# Replacements in an antibody Fv modelled against a DUF2383 domain-containing protein

The target was a DUF2383 domain-containing protein from Bacillales.

Target sequence: MENEEDLQQFLQASIDHEEEMMRTYLIEAERIHRNDDLKLRLREFAEGNAKRSRQLIDEMNRMRDA

Starting Fv, with each chain numbered sequentially: VH: QVQLVQSGAEVKKPGASVKVSCKASGYSFTGYKMHWVRQAPGQGLEWMGRINPYNGDTKYAPRLQDRVTMTRDTSTSTVYMELSSLRSEDTAVYYCAREYRTSPAYWGQGTTVTVSS VL: DVVMTQSPLSLPVTLGQPASISCKSSQSITVGDIYRRLNWFQQRPGQSPRRLIYEISKRDSGVPDRFSGSGSGTDFTLKISRVEAEDVGVYYCMQNLFPEPTFGQGTRLEIK

Predicted structure:
Amino acid sequence: MENEEDLQQFLQASIDHEEEMMRTYLIEAERIHRNDDLKLRLREFAEGNAKRSRQLIDEMNRMRDA
Amino acid sequence: QVQLVQSGAEVKKPGASVKVSCKASGYSFTGYKMHWVRQAPGQGLEWMGRINPYNGDTKYAPRLQDRVTMTRDTSTSTVYMELSSLRSEDTAVYYCAREYRTSPAYWGQGTTVTVSS
Amino acid sequence: DVVMTQSPLSLPVTLGQPASISCKSSQSITVGDIYRRLNWFQQRPGQSPRRLIYEISKRDSGVPDRFSGSGSGTDFTLKISRVEAEDVGVYYCMQNLFPEPTFGQGTRLEIK
């Protein structure tokens, strides 16, 4: 993965994947009404996806700025 | 600087198709997703879809997915939006907009499409 | 679909006075402090939209500091500290967290 265009696409694909999982956990958490602990943990999983997605976005922005 | 120049105004009859072009310059064309957004007269903004010019991957608004096709030509740095089976409610200004920081940041000048019987 | 509701829809303001535009989403569109997929756009008469604010409160390059955004969860606000004549236009909020990005219906800012 040597050229900048392919590396940017790898980062974009990784971002898209993390966001899809984040949305999945958020959607499933909203369907839970009688298990507050699980509801909270799924939201925490979504926050984990959001954190990694932010890190990947920051990496892509650094590459674009270089 | 980022520039998006769209094709000219179109007048169409119901049932026809329209294909609007958006030529990009001033940046790495394949590095950023391109959105299409339309605005009916006196109305707000409606997201239509987006394309990843790197590989041609698309996502469309569910209400339009049966009638909209987005493509790109990397050799001319141009994105196309085609809307088929036109109806009078498709009368609108159509914008291309390049994504930056996760949403449409740089917009073309708009293309007026009028659908009239 | 996430519905974005703006108020007021029409906002007449005296030059030099503050303006405030509310945007409310039908469901939460923030993920902790990390994901903040709320944007503000300005459309001047006869022009294309221009992004002003991304991630709730971050101004795009070239946007004057009299524009500020705030909010969380479902409630968001765009403020203009002192309205100038060039600020006339329609302002839209937009969410881009959930599939099918959606815009608010717009707020028309006018000088009275």

All structures and effects came from a prediction model and its assessment of the interface, not from measurement.

## Mutant 1

Heavy Y32E + light F98K was predicted to be deleterious, and the starting Fv remained the template. Heavy Tyr32 (CDR-H1) had rested against target Arg64, while light Phe98 (CDR-L3) had grazed target Arg23, Leu26 and Ile27. With both rings exchanged for charged groups, the mutant could not be placed reliably, leaving its contacts unknown.

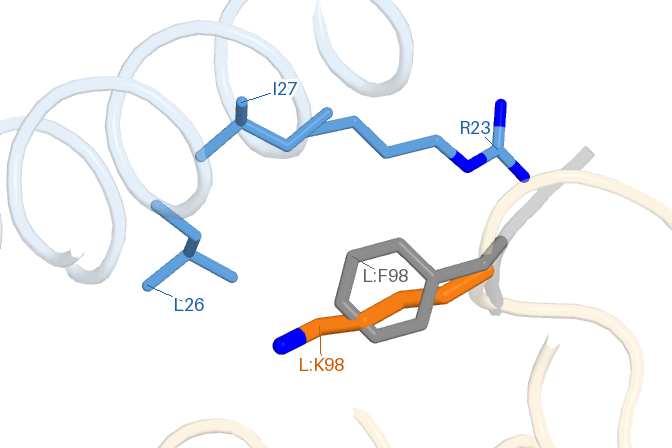
Light F98K near target Arg23, Leu26 and Ile27, with the old side chain gray, the new one orange and target residues blue. These views use one predicted model apiece and draw its polar contacts as dashes; the text counts only contacts that most of the models share.

## Mutant 2

Heavy T102A + light G32A was predicted to be neutral and was not retained. Heavy position 102 (CDR-H3) gave up a marginal contact with target Ile57. Light Ala32 (CDR-L1) packed against target Glu47, which glycine had only brushed, while light Leu97 left target Met22. These small changes may have cancelled out.

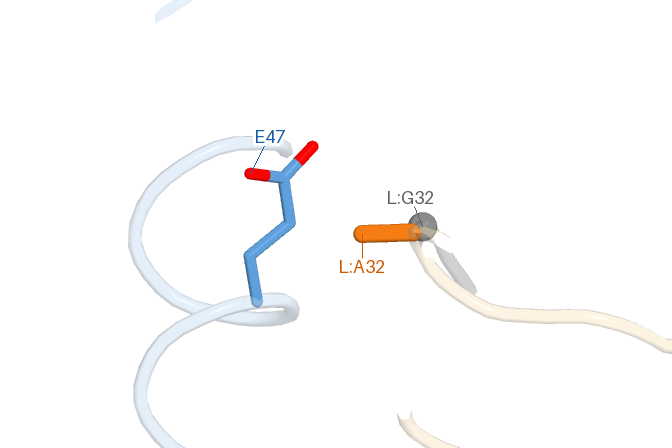
Light G32A beside target Glu47.

## Mutant 3

Light P99Q + P101G raised predicted affinity and became the template. In CDR-L3, light Pro99 had lain against target Arg23, but neither new residue made a stable contact, and light Ile34 lost target Ala50. The contacts did not explain the gain; removing two prolines may have let the loop adopt a more suitable shape.

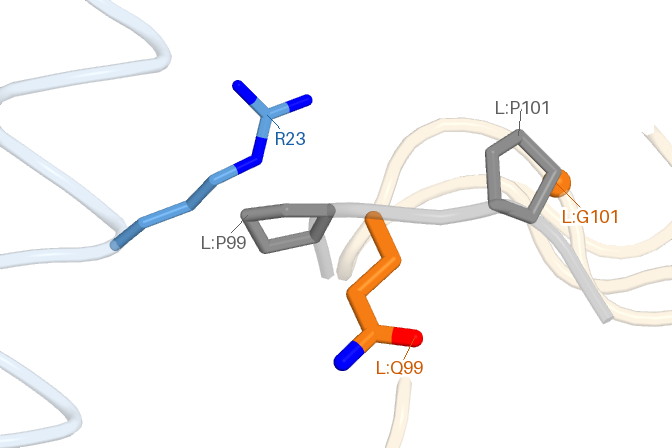
Light P99Q + P101G with target Arg23.

## Mutant 4

Heavy G31A + heavy Y54L + light Y35R was disfavored by the calculation. Light Arg35 (CDR-L1) formed a salt bridge with target Glu19 but lacked the tyrosine's packing against target Ala50 and Ser53. Heavy Ala31 (CDR-H1) and Leu54 (CDR-H2) offered only packing, forfeiting hydrogen bonds to target Arg64 and Asp6, respectively. The Fv also shifted, and heavy Lys33 lost its salt bridge to target Asp16, suggesting a cost spread across the interface.

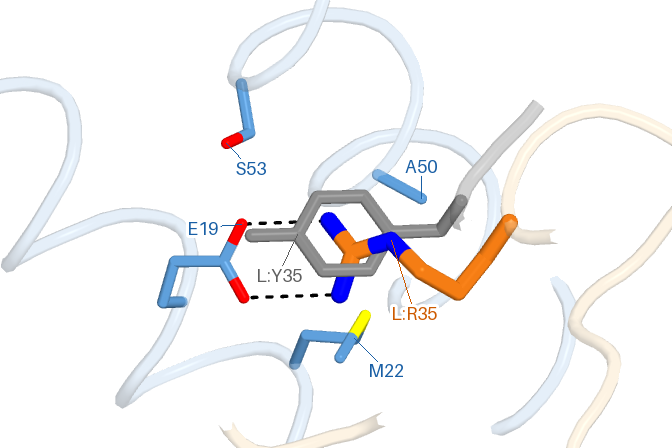
Light Y35R among target Glu19, Met22, Ala50 and Ser53.

## Mutant 5

Heavy N52Q + heavy T102E + light R37V produced a large predicted loss. Light Val37 (CDR-L1) could not replace the arginine's salt bridge to target Glu19, and heavy Glu102 brought a negative charge near that same carboxylate. Attraction was thus probably exchanged for repulsion. Heavy position 52 (CDR-H2) meanwhile switched its hydrogen bond from target Gln9 to Asp16.

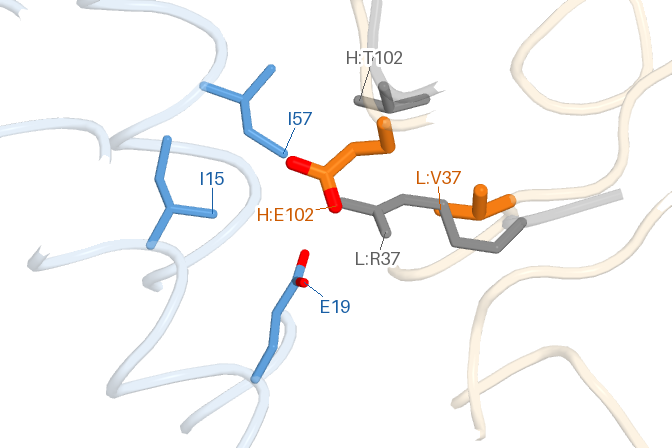
Heavy T102E + light R37V with target Ile15, Glu19 and Ile57.

## Mutant 6

Light V31I was predicted to be beneficial and was carried forward. This CDR-L1 residue kept target Met22 and Glu47 and reached Leu26 in place of Ala50. Light Phe98 also settled against target Met22 and Arg23, although light Tyr35 lost some packing. The extra carbon plausibly improved the fit to the hydrophobic patch formed by target Met22 and Leu26, one helical turn apart.

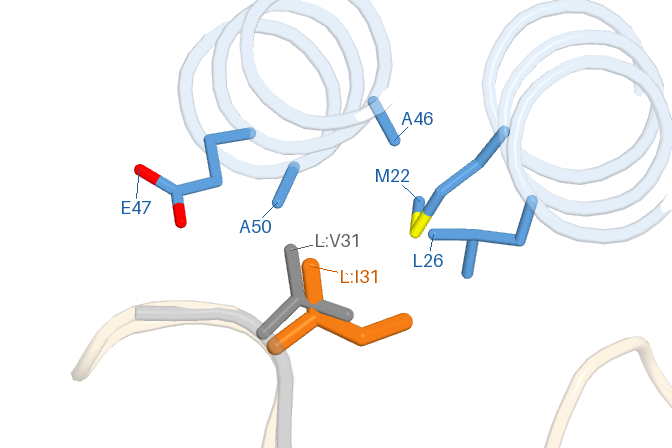
Light V31I among target Met22, Leu26, Ala46, Glu47 and Ala50.

## Mutant 7

Predicted affinity fell with heavy S28H + light R37F. Heavy His28 (CDR-H1) preserved the serine's hydrogen bond to target Glu5. Light Phe37 packed against target Met22 but abandoned the salt bridge to Glu19, and light Tyr35 lost its hold on that glutamate too. New nonpolar contact apparently could not compensate for depriving the acid of two partners.

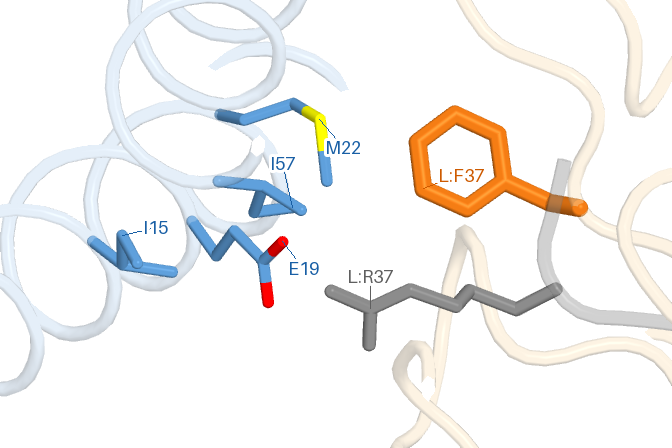
Light R37F near target Ile15, Glu19, Met22 and Ile57.

## Mutant 8

Heavy E99R + Y100H + R101N, all in CDR-H3, was strongly disfavored by the calculation. Target Asp65 lost both a hydrogen bond from heavy Tyr100 and a salt bridge from heavy Arg101. Heavy Arg99 paired with target Glu19 and heavy Asn101 hydrogen-bonded to target Asn61, but these seemed poor substitutes, perhaps because Glu19 already had a positive partner.

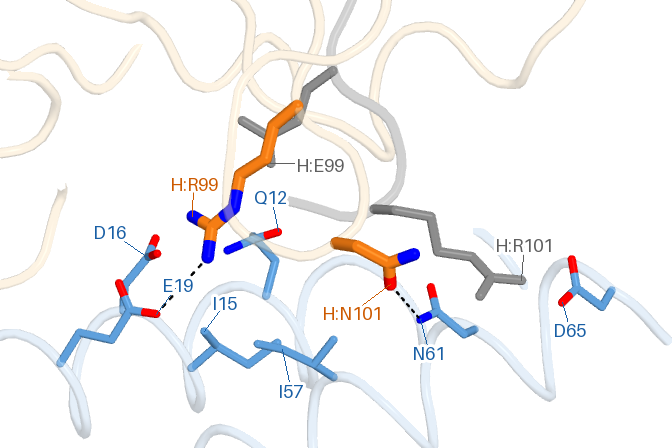
Heavy E99R + R101N with target residues including Glu19, Asn61 and Asp65.

## Mutant 9

Heavy A105G + light G32A + light I34Y gave a predicted gain and became the template. Light Tyr34 (CDR-L1) kept the isoleucine's contacts with target Lys51 and Arg54, adding packing against Ala50 and a backbone hydrogen bond with Arg54. Heavy Arg101 also gained a hydrogen bond to target Asn61. Neither heavy Gly105 (CDR-H3) nor light Ala32 touched the target consistently. A broad ring suits the long stems of basic side chains, making the tyrosine a likely contributor, though it was not tested alone.

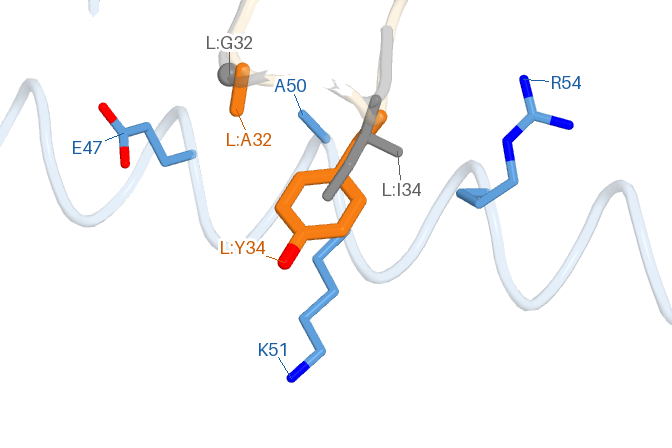
Light G32A + I34Y with target Glu47, Ala50, Lys51 and Arg54.

## Mutant 10

Heavy R101Y + heavy G105A + light Y34I decreased predicted affinity. Heavy Tyr101 lay against target Ile57 and Asn61 without the arginine's hydrogen bond to Asn61 or salt bridge to Asp65. Light Ile34 surrendered the contacts that tyrosine had added, and heavy Ala105 made no lasting contact. Either set of lost interactions could have been responsible.

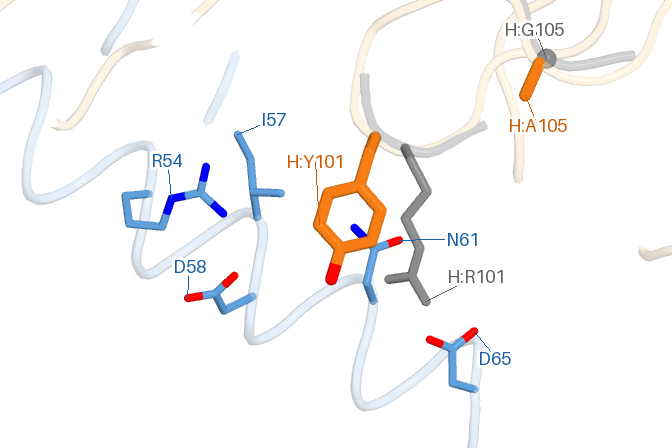
Heavy R101Y + G105A with target Arg54, Ile57, Asp58, Asn61 and Asp65.

## Mutant 11

With light I31L + R37Y, predicted affinity fell sharply. Light Leu31 retained target Met22, Leu26 and Ala50 but lost Glu47. Light Tyr37 offered target Glu19 a neutral hydrogen bond in place of a salt bridge, and light Phe98 and Gln99 each lost a contact. This again suggested a need for charge at light position 37, although the leucine's different branching may also have mattered.

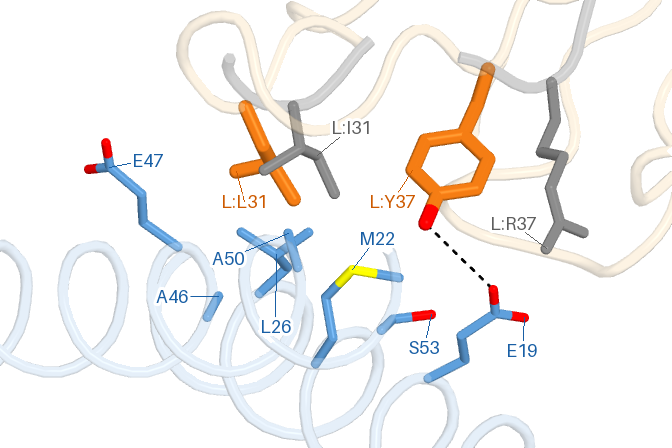
Light I31L + R37Y with target residues including Glu19, Met22, Leu26 and Glu47.

## Mutant 12

Heavy K33Y + heavy Y54A + light Y34W was predicted to be deleterious. Light Trp34 reproduced the tyrosine's contacts, pointing to the heavy chain as the likelier cause. There, Tyr33 (CDR-H1) reduced the salt bridge with target Asp16 to a hydrogen bond, and Ala54 no longer reached target Asp6. Heavy Asn52 also lost its hydrogen bond to target Gln9.

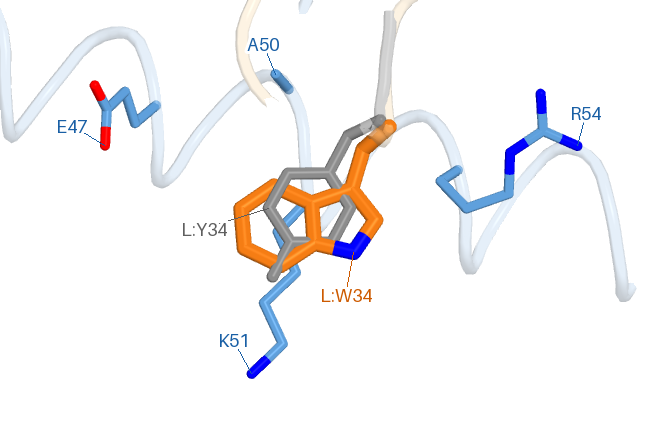
Light Y34W beside target Glu47, Ala50, Lys51 and Arg54.

## Mutant 13

Light I31R + Y35K + F98R led to a large predicted loss. All three original side chains had packed around target Met22, and light Tyr35 had hydrogen-bonded to target Glu19. No dependable binding arrangement emerged for the mutant. Three added positive charges were presumably ill suited to a hydrophobic patch bordered by target Arg23.

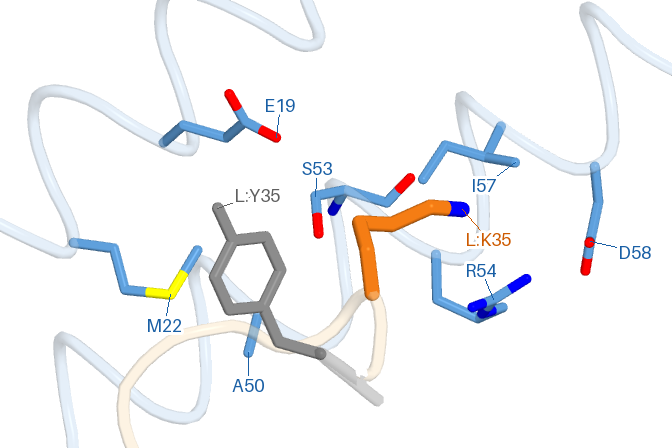
Light Y35K, overlaid on the template's pose, with target residues including Glu19, Met22, Ala50 and Ser53.

## Mutant 14

Light Y35I was disfavored by the calculation. Isoleucine maintained contact with target Met22 and added Ala50, but lost both the hydrogen bond and the packing with Glu19. As a single replacement, it indicated that hydrophobic bulk was insufficient here: tyrosine probably served the methionine with its ring and the carboxylate with its hydroxyl.

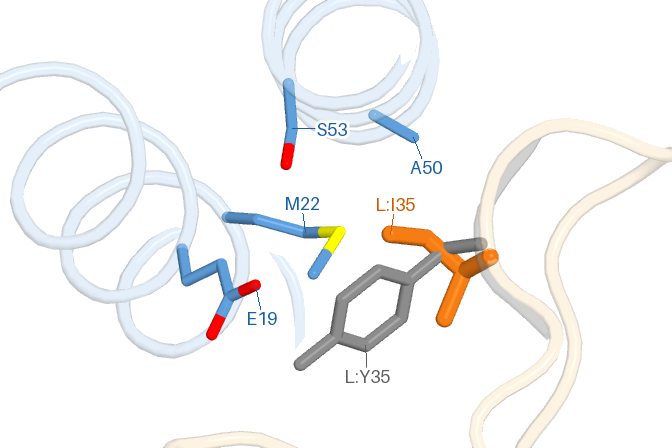
Light Y35I among target Glu19, Met22, Ala50 and Ser53.

## Mutant 15

Predicted affinity decreased with heavy Y54T + R101N. Heavy Thr54 still touched target Gln9 but not Asp6, and heavy Asn52 lost its hydrogen bond to Gln9. Heavy Asn101 only skimmed target Asn61 and made no salt bridge to Asp65. Both shorter side chains appeared unable to reach the acidic partners of their predecessors.

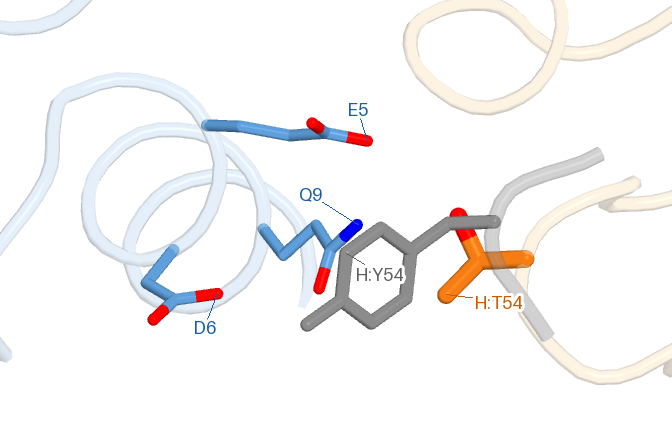
Heavy Y54T near target Glu5, Asp6 and Gln9.

## Mutant 16

Heavy Y32W + light Y34D + light Q99W was predicted to be strongly deleterious. Light Asp34 kept only the packing against target Arg54, forming no salt bridge despite its basic surroundings. Light Trp99 contacted target Arg23, whereas the template's glutamine had touched Asp16. Heavy Trp32 stayed on target Arg64, but heavy Ser28 and Arg101 lost hydrogen bonds to target Glu5 and Asn61. Both the missing ring and the added bulk may have contributed.

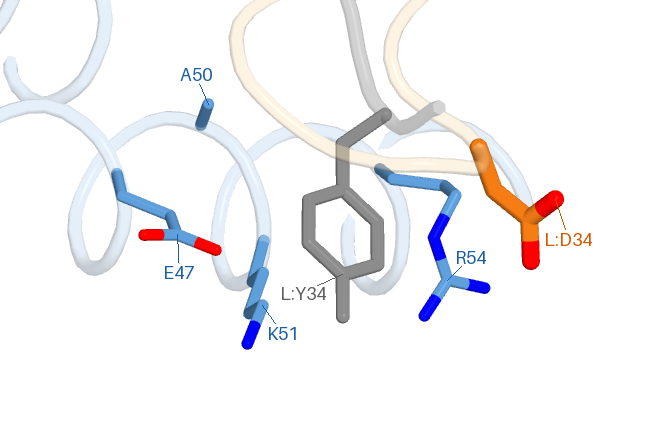
Light Y34D beside target Glu47, Ala50, Lys51 and Arg54.

## Mutant 17

Heavy R101H + light K58D + light Q99R lowered predicted affinity greatly. Light Asp58 (CDR-L2) removed a positive charge near target Arg54 without making a contact, and light Arg99 formed salt bridges with target Asp16 and Glu19. However, heavy His101 lost target Asp65 and scarcely met Asn61, while light Tyr35 lost its hydrogen bond to target Glu19. The new charge pairs apparently did not repay these losses.

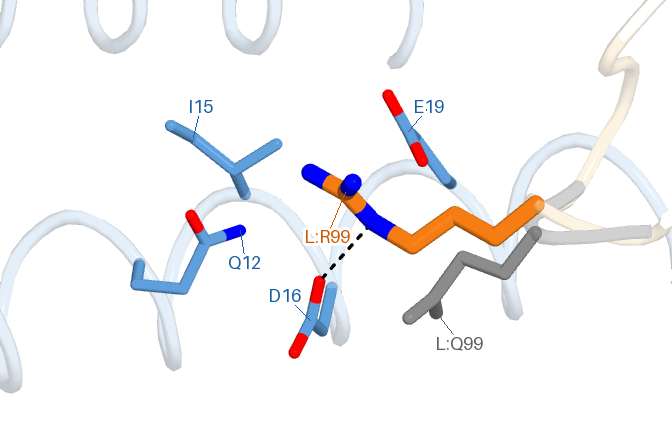
Light Q99R with target Gln12, Ile15, Asp16 and Glu19.

## Final design and target preferences

Mutant 9 was the best design, with a large predicted gain over the starting Fv. It carried heavy A105G and light V31I + G32A + I34Y + P99Q + P101G, and its interface was modelled with confidence.

Final sequence: VH: QVQLVQSGAEVKKPGASVKVSCKASGYSFTGYKMHWVRQAPGQGLEWMGRINPYNGDTKYAPRLQDRVTMTRDTSTSTVYMELSSLRSEDTAVYYCAREYRTSPGYWGQGTTVTVSS VL: DVVMTQSPLSLPVTLGQPASISCKSSQSITIADYYRRLNWFQQRPGQSPRRLIYEISKRDSGVPDRFSGSGSGTDFTLKISRVEAEDVGVYYCMQNLFQEGTFGQGTRLEIK

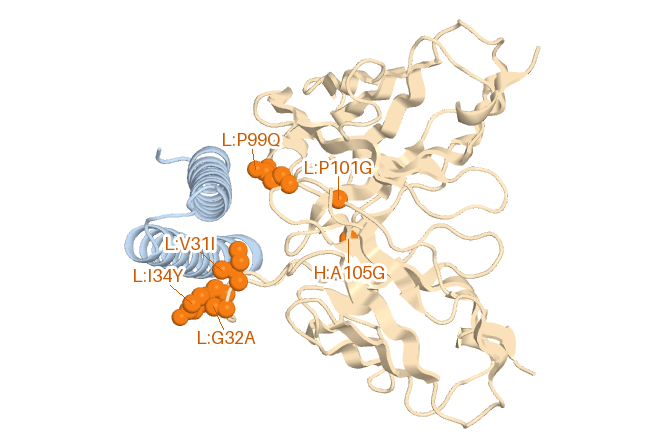
The whole final complex, with the target pale blue, the binder pale orange and side chains differing from the start as orange spheres.

The predictions favored uncharged packing around target Met22, supplied by light Ile31, Tyr35 and Phe98. Single replacements gave the firmest evidence, preferring isoleucine to valine at light position 31 and tyrosine to isoleucine at light position 35. Combined replacements supported a tyrosine at light position 34, against target Ala50, Lys51 and Arg54, and glutamine and glycine in place of the two CDR-L3 prolines.

Along the target's helices, the favored designs paired acids with long basic side chains: light Arg37 with Glu19, heavy Lys33 with Asp16 and heavy Arg101 with Asp65. Heavy Tyr54 added a hydrogen bond to target Asp6. Every mutant that altered one of these four binder residues was disfavored, although each carried other replacements too.

The predictions argued against putting charges in place of the packing residues, bringing an acid near target Glu19, or shortening the side chains that reached the target's carboxylates. New salt bridges never rescued a mutant that had given up established contacts.